Target, the bacterial cold shock protein ScoF: MAEGRIKKLTDKGFGFIDTGRGADMFFHMSNLEGVRFDDLREGQQVSYNPGRGPKGERAENVRPI

Starting antibody Fv: VH: QVQLVQSGAEVKKPGSSVKVSCKASGGTFSISIVSWVRQAPGQGLEWMGWIVPEVSYTNYAQKFQGRVIITADESSNTAYMELNSLKSEDTAVYYCAKYDLSALIDDDDDDDDGEYIWGQGTMVTVSS VL: DIVLTQTPLSLPVSLGDQASISCRSSQSLDELLYGNYLHWYLQKPGQSPKLLIYKVSNRASGVPDRFSGSGSGTDFTLKISRVEAEDLGVYFCSQGGPLSPLTFGAGTKLELK

Predicted structure:
């Protein structure tokens, strides 16, 4: 379980999390939990899990904190 | 199949600027990252920066900060790299490369994770 | 900042030889967020780089099985089990996820003796 802050949101259901580790992480609304994508705001804190296996470059289980 | 087609070769004088275009053909820049990489003659590859066209979100290599401007026009499927205050050391082939972020949305293992699609390159020669 | 050091810079071979190219990172990749994003490319004269191996050991589509990649930590290797004429060119390793800076090794020229 990692924590980060939403850096950018698009109108196409995906965004980027500032991981605080020198790289952003992609997420798609299909991996968003507990809130609608349209209700997210840039700068909002989130928890997430880095992707598993060959998809380790995306955020999963993305939740507002 | 998506192909990246770059603008033609350019010869520039020191102190001028160059703007290289990179157009997606047979596809779009939607849900993509476009990176710019250069290669001086006989040298290795050097990353310059990337853009997320959807939101014009850019990240530049420190070496080029202040001299490089990367932009995109999503409606025309074209990305641009402008390098200002050219020096002879900027003589290189400039490549665009696209990473398809949609590959990260589903769990289909036949997607090529970590694969960039590269443009053909644009030679920029800076000489007096 | 990650620096990739390739050895050798020039690798003369005869056709049919086994070839081995090393890529060493300035820090261990094991605990980085995108640590396994170590890729290998082949570039032929006048062409853009072509992906051979992604994420250390996975062959890209259409790449013959005579190419293999391995490694962990700071040490990574590309092997060609039997060099063919079409394999000649310059091999680069790279490191970085799609939303991070990219770093490239200086390249290894695979050439005929």

The site was a strand surface carrying Phe14, Phe16, Met25, Phe26 and His28. Around it lay charged residues, including Lys7, Lys8, Lys12 and Asp24, and the stretch from Gly53 to Arg58. Antibody residues are prefixed H: (heavy) or L: (light) and numbered sequentially along each chain, while target residues have no prefix. All structures and binding effects here were predicted by computation, and none was measured. Each design was compared with the baseline, meaning the best design up to that point.

The first design, L:Glu31Leu in CDR-L1, ranked about level with the baseline. The glutamate had a backbone hydrogen bond with Arg21, whereas leucine made no steady contact. That bond apparently counted for little, and the starting design stayed.

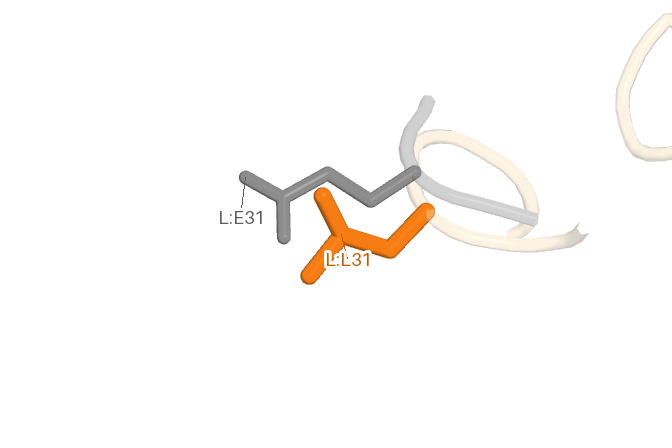
L:Glu31Leu, with no target residue near enough to draw; close-ups show the old side chain in gray, the new one in orange and target residues in blue. In every panel, a dashed line is a polar contact in that particular model; some don't hold up in repeat predictions, and the text doesn't count them.

H:Asp106Glu in CDR-H3 left the score essentially unchanged and was not kept. Aspartate only grazed Lys55 and Arg58, and the longer acid only grazed Pro54 and Arg58. Elsewhere, H:Leu104 gained packing on Gly56, while L:Tyr37 lost its side-chain hydrogen bond and packing with Glu57.

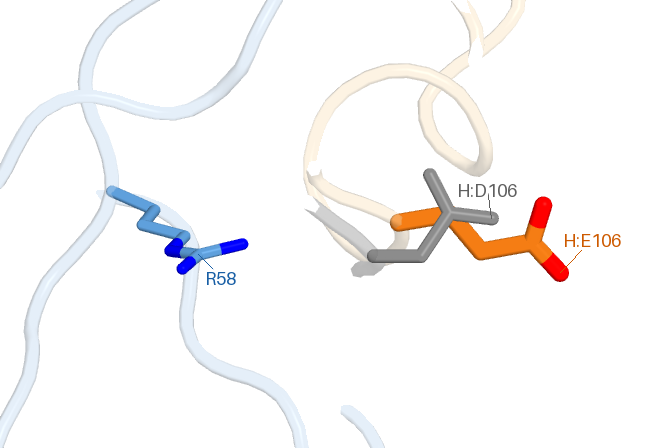
H:Asp106Glu beside target Arg58.

H:Leu104Asp, in the same loop, underperformed in silico. Leucine had packed against Phe26 and Glu57. Aspartate kept the backbone hydrogen bond with Arg58 but gave up that packing and put a negative charge near Glu57, and the H:Asp107 salt bridge to Arg58 also went. Losing nonpolar cover for Phe26 was a likely part of the cost.

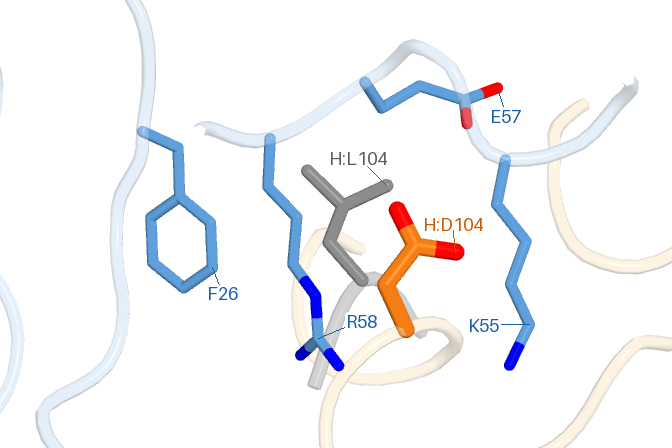
H:Leu104Asp with target Phe26, Lys55, Glu57 and Arg58.

H:Tyr57Thr in CDR-H2 was predicted to impair binding severely. Tyrosine had lain against Lys7, Lys8 and Asp24 and hydrogen-bonded to Asp24, a job that suits a broad ring tipped with a hydroxyl. Threonine, probably too short for it, scarcely reached Lys8. More distant hydrogen bonds with Pro54, Glu57 and Arg58 were lost too.

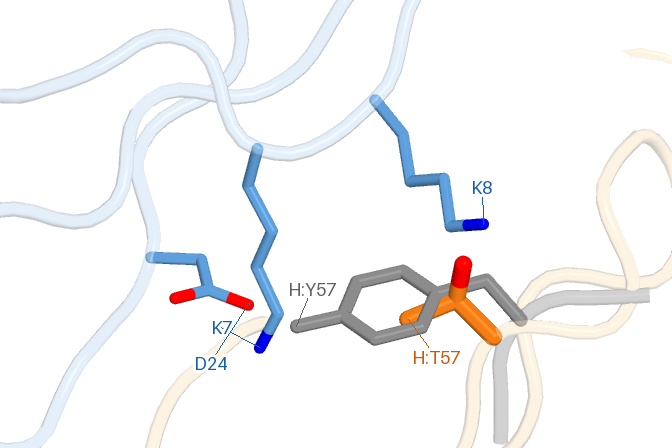
H:Tyr57Thr with target Lys7, Lys8 and Asp24.

With L:Ser100Asp in CDR-L3, the ranking hardly moved and the baseline stood. Both side chains merely brushed Ala23, so the new charge had no evident partner. A few contacts slipped elsewhere, including L:Leu33 on Thr19, without noticeable cost.

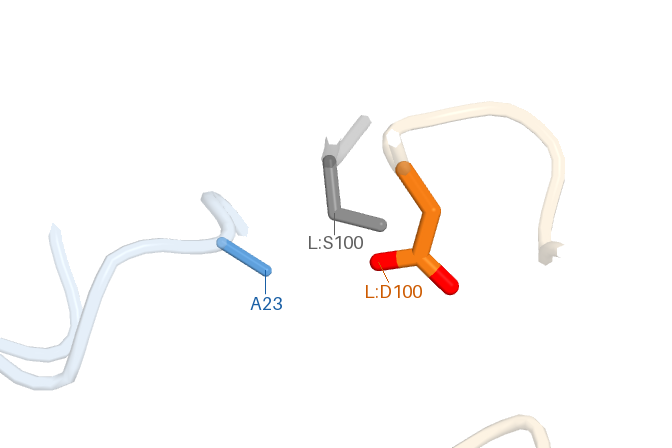
L:Ser100Asp beside target Ala23.

H:Tyr57Asp ranked lower than the baseline. Aspartate packed on Lys7 and formed a salt bridge with it, but lost the Lys8 packing and faced Asp24 with a like charge in place of a hydrogen bond. The salt bridge may explain why it fared less poorly than threonine, though it did not make up for the tyrosine.

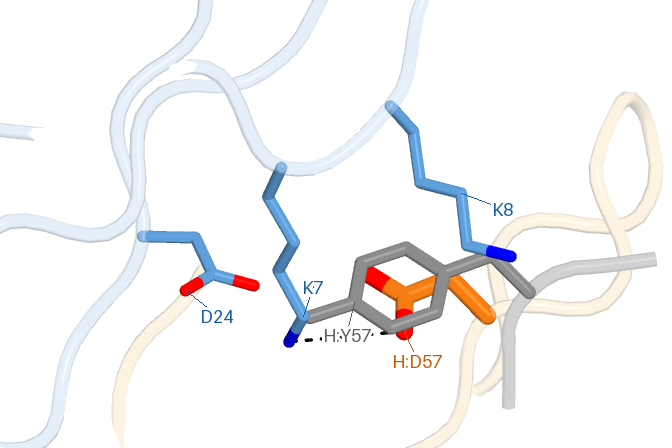
H:Tyr57Asp with target Lys7, Lys8 and Asp24.

H:Asp106Gln roughly tied with the baseline and was set aside. The neutral amide skimmed Lys55 and Arg58 just as the acid had. Together with the glutamate result, this suggested that neither charge nor exact length mattered much here in the starting design.

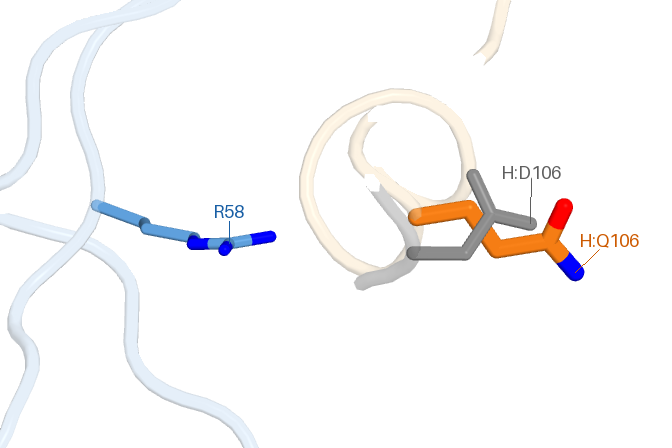
H:Asp106Gln beside target Arg58.

L:Leu99Trp in CDR-L3 was inferior by the score. Leucine had nestled among Phe16, Asp24, Met25 and Phe26. Tryptophan instead hydrogen-bonded to the Asp24 backbone and packed on Glu57, while H:Leu101 lost its contact with Phe16. The indole was probably too bulky for the hydrophobic spot that leucine filled.

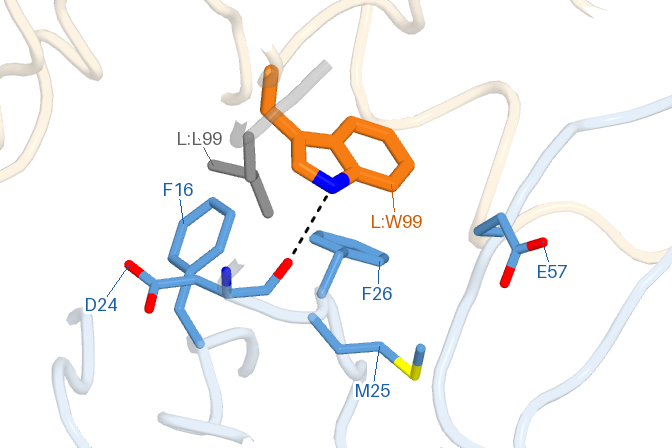
L:Leu99Trp with target Phe16, Asp24, Met25, Phe26 and Glu57.

L:Tyr37Asp in CDR-L1 outperformed the baseline in silico and replaced it. Tyrosine had packed on Glu57 and hydrogen-bonded to both its side chain and its backbone. Aspartate did none of this and set a like charge near Glu57, and the L:Glu31 bond with Arg21 disappeared as well. The contacts did not explain the gain.

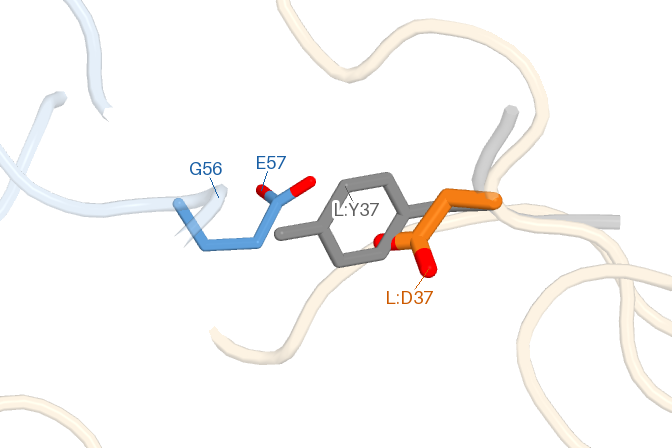
L:Tyr37Asp with target Gly56 and Glu57.

On that new baseline, L:Gly97Glu in CDR-L3 was predicted to impair binding. Glycine had made only glancing contact with Glu57, and glutamate brought another negative charge close to it. H:Tyr99 gained a hydrogen bond to the Lys55 backbone and H:Leu104 packed on Gly56, without rescuing the design. Repulsion or the loss of glycine's flexibility could have been responsible, although the previous design showed that an acid near Glu57 was not always penalized.

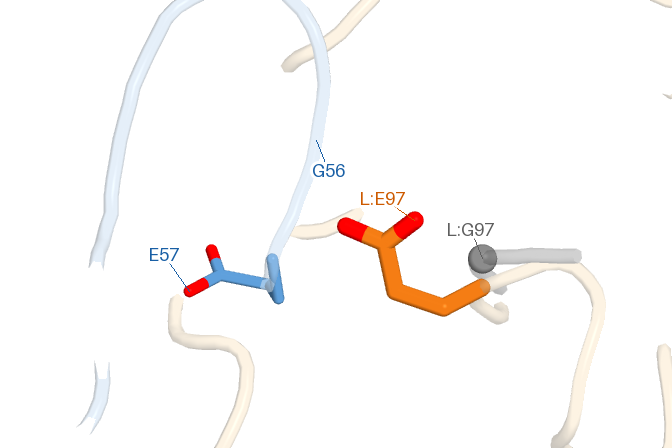
L:Gly97Glu with target Gly56 and Glu57.

H:Glu54Leu in CDR-H2 made no real difference to the score and was not adopted. Both residues packed on Thr10, Lys12 and Phe14. Leucine gave up the salt bridge to Lys12 but also removed a like charge near Asp11, and the two effects may have cancelled.

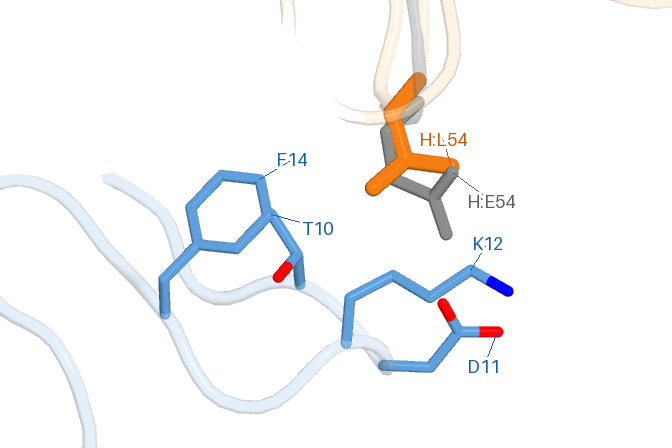
H:Glu54Leu with target Thr10, Asp11, Lys12 and Phe14.

The design carrying H:Ile105Trp in CDR-H3 ranked lower. Tryptophan still packed on Phe26 and His28 and added a hydrogen bond to His28, but the backbone hydrogen bond with Arg58 was lost, as was H:Val55 packing on Lys8. The larger ring may have nudged the loop out of its preferred position.

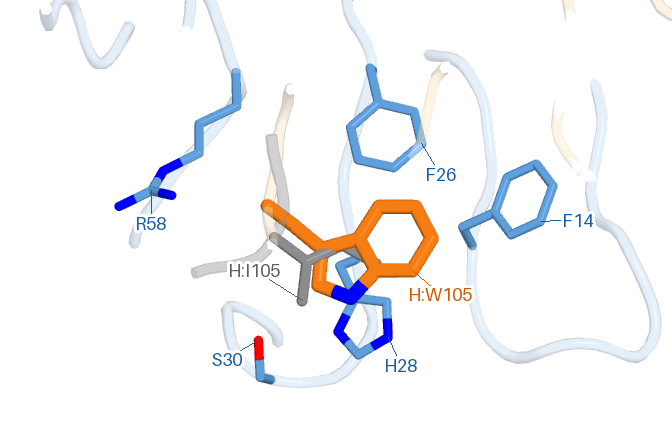
H:Ile105Trp with target Phe14, Phe26, His28, Ser30 and Arg58.

L:Leu33Glu in CDR-L1 performed on a par with the baseline, which stayed. Packing on Thr19 and Met25 gave way to a hydrogen bond with Tyr48. Elsewhere, H:Ser30 gained a hydrogen bond to Lys12, and H:Leu104 and L:Pro98 packed on Glu57. This edge of the site seemed to accept either nonpolar or polar contact.

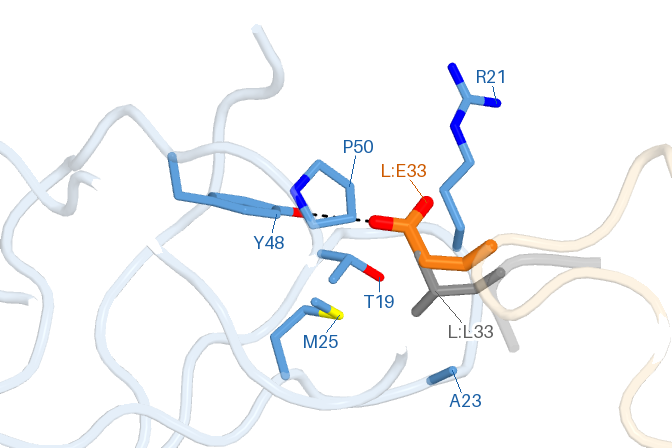
L:Leu33Glu with target Thr19, Arg21, Ala23, Met25, Tyr48 and Pro50.

H:Ala103Ile in CDR-H3 was predicted to improve binding and was carried forward. Alanine had no steady target contact, whereas isoleucine made a backbone hydrogen bond with Lys55. In addition, H:Leu104 and L:Pro98 packed on Glu57, and the backbones of L:Leu99 and Asp24 became hydrogen-bonded. Since the new side chain did not itself pack on the target, its branched shape may have helped by steadying the loop.

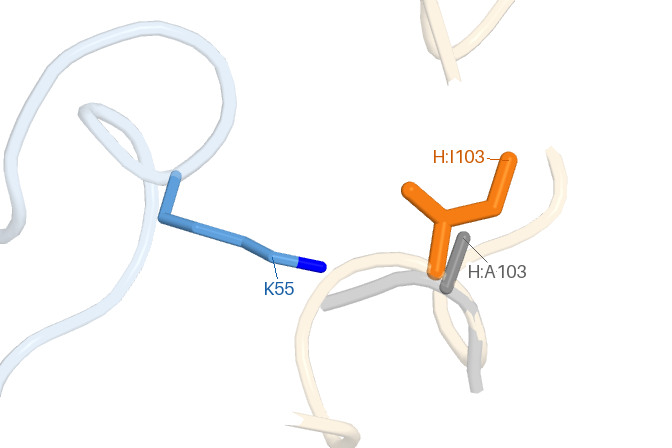
H:Ala103Ile beside target Lys55.

The combination of H:Glu54Ile, H:Tyr57Glu and H:Leu101Val was far inferior by the score. H:Ile54 packed on Thr10, Lys12 and Phe14 but could form no salt bridge. H:Glu57 paired with Lys7, yet lost the tyrosine's contact with Phe16 and set a like charge beside Asp24. In CDR-H3, H:Val101 touched Phe14 and Phe26 where leucine had covered Phe16 and Phe26, and the H:Ile103 bond with Lys55 was gone. The earlier single mutations made the loss of tyrosine a likely contributor, but the effects could not be separated.

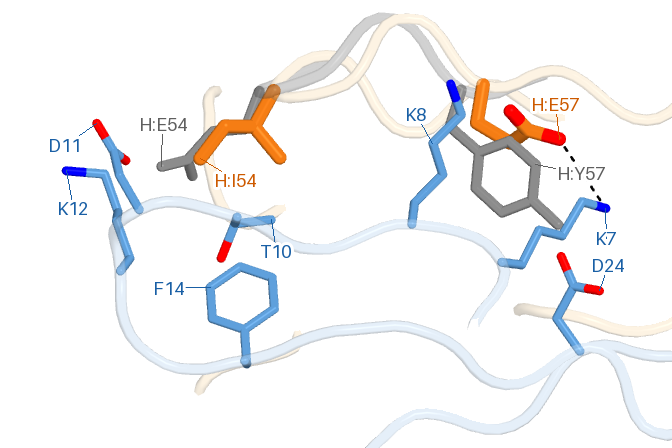
H:Tyr57Glu and H:Glu54Ile with target Lys7, Lys8, Thr10, Asp11, Lys12, Phe14 and Asp24.

L:Leu99Lys underperformed in silico by a wide margin. Lysine still touched Phe16 and Asp24, but lost Met25, Phe26 and the backbone bond with Asp24. The H:Ile103 bond with Lys55 went too. A charge without a partner was probably costly among these nonpolar residues, and, as with tryptophan, leucine's packing was not reproduced.

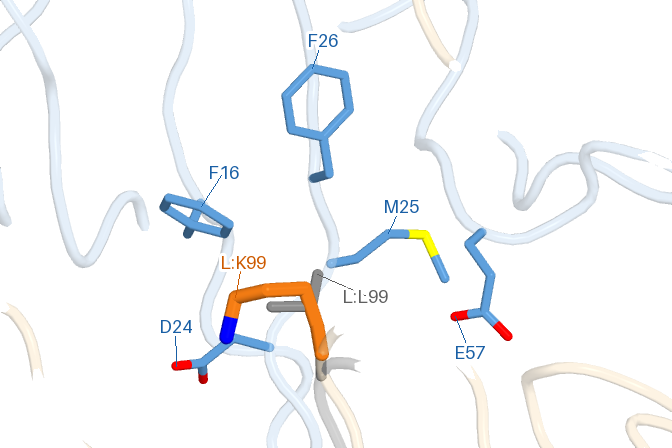
L:Leu99Lys with target Phe16, Asp24, Met25, Phe26 and Glu57.

Together, H:Ile33Ser, H:Glu54Asp and L:Gly35Phe ranked higher and became the baseline. H:Ser33 in CDR-H1, like the isoleucine before it, had no steady target contact. The shorter H:Asp54 kept the Lys12 salt bridge and Phe14 packing, no longer packed on Lys12, and avoided the like charge near Asp11. L:Phe35 in CDR-L1 reached Gly53, which the glycine had not, while L:Leu99 let go of Met25. Less repulsion and new packing were both plausible benefits, but no single mutation could be credited.

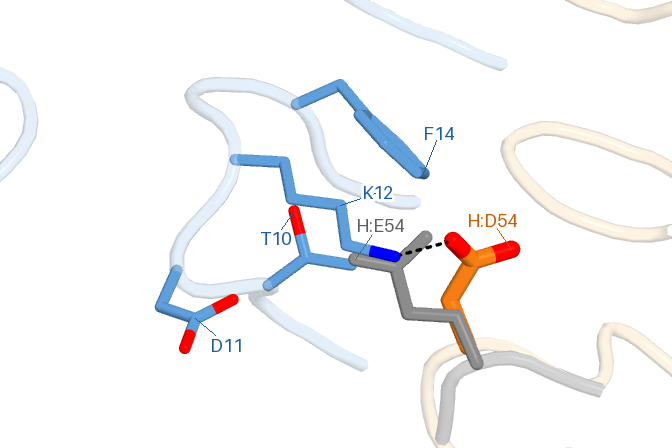
H:Glu54Asp with target Thr10, Asp11, Lys12 and Phe14.

A design combining H:Val55Asp, H:Leu101Asn and L:Lys55His ranked far lower, and its position on the target could not be modelled reliably. In the baseline, H:Val55 in CDR-H2 had packed on Lys8 and Thr10, and H:Leu101 on Phe16 and Phe26. L:Lys55 in CDR-L2 had packed on Pro54 and formed a salt bridge with Glu57. Making the nonpolar residues polar while removing that positive charge may have weakened several anchors at once, though the share of each was unknown.

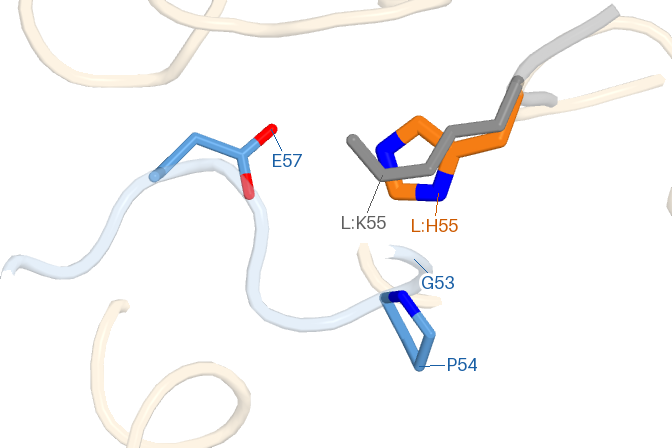
L:Lys55His, laid onto the earlier design's pose, with target Gly53, Pro54 and Glu57.

The best design overall therefore carried L:Tyr37Asp, H:Ala103Ile, H:Ile33Ser, H:Glu54Asp and L:Gly35Phe. It ranked far higher than the start, and its interface was predicted with confidence.

Final Fv: VH: QVQLVQSGAEVKKPGSSVKVSCKASGGTFSISSVSWVRQAPGQGLEWMGWIVPDVSYTNYAQKFQGRVIITADESSNTAYMELNSLKSEDTAVYYCAKYDLSILIDDDDDDDDGEYIWGQGTMVTVSS VL: DIVLTQTPLSLPVSLGDQASISCRSSQSLDELLYFNDLHWYLQKPGQSPKLLIYKVSNRASGVPDRFSGSGSGTDFTLKISRVEAEDLGVYFCSQGGPLSPLTFGAGTKLELK

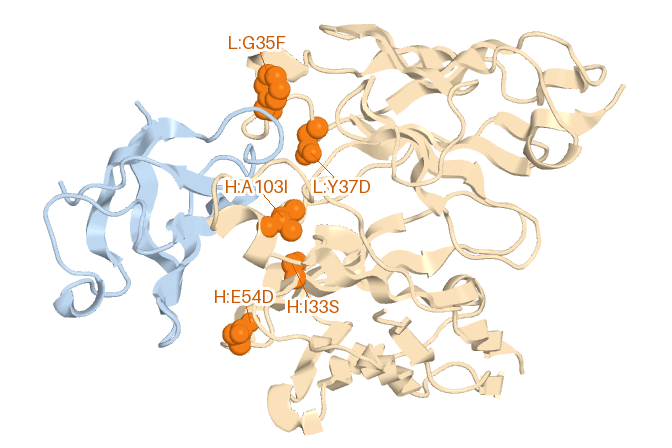
The whole final complex, with the target in pale blue, the binder in pale orange and the side chains that differ from the start as orange spheres.

For this target, the predictions favored medium-sized aliphatic side chains over Phe16, Phe26 and His28, supplied by L:Leu99, H:Leu104, H:Ile105 and H:Leu101, the last of which was never changed alone. They also favored tyrosine at H:57, spanning Lys7, Lys8 and Phe16 and hydrogen-bonding to Asp24, and isoleucine over alanine at H:103, next to Lys55. Around this core, the final model had H:Asp54 and H:Glu74 paired with Lys12, H:Asp107 with Arg58, and L:Lys55 with Glu57. H:Asp106, once peripheral, paired with the target's Lys55, and L:Phe35 lay on Gly53. Aspartate was preferred to tyrosine at L:37 for reasons that remained unclear, while L:31, L:33, L:100, H:54 and H:106 tolerated the single mutations tried.

The predictions disfavored charge at L:99 or H:104, tryptophan at L:99 or H:105, glutamate at L:97, and small or acidic replacements for H:Tyr57. At the core positions, a new salt bridge or hydrogen bond did not make up for losing a side chain that already fitted.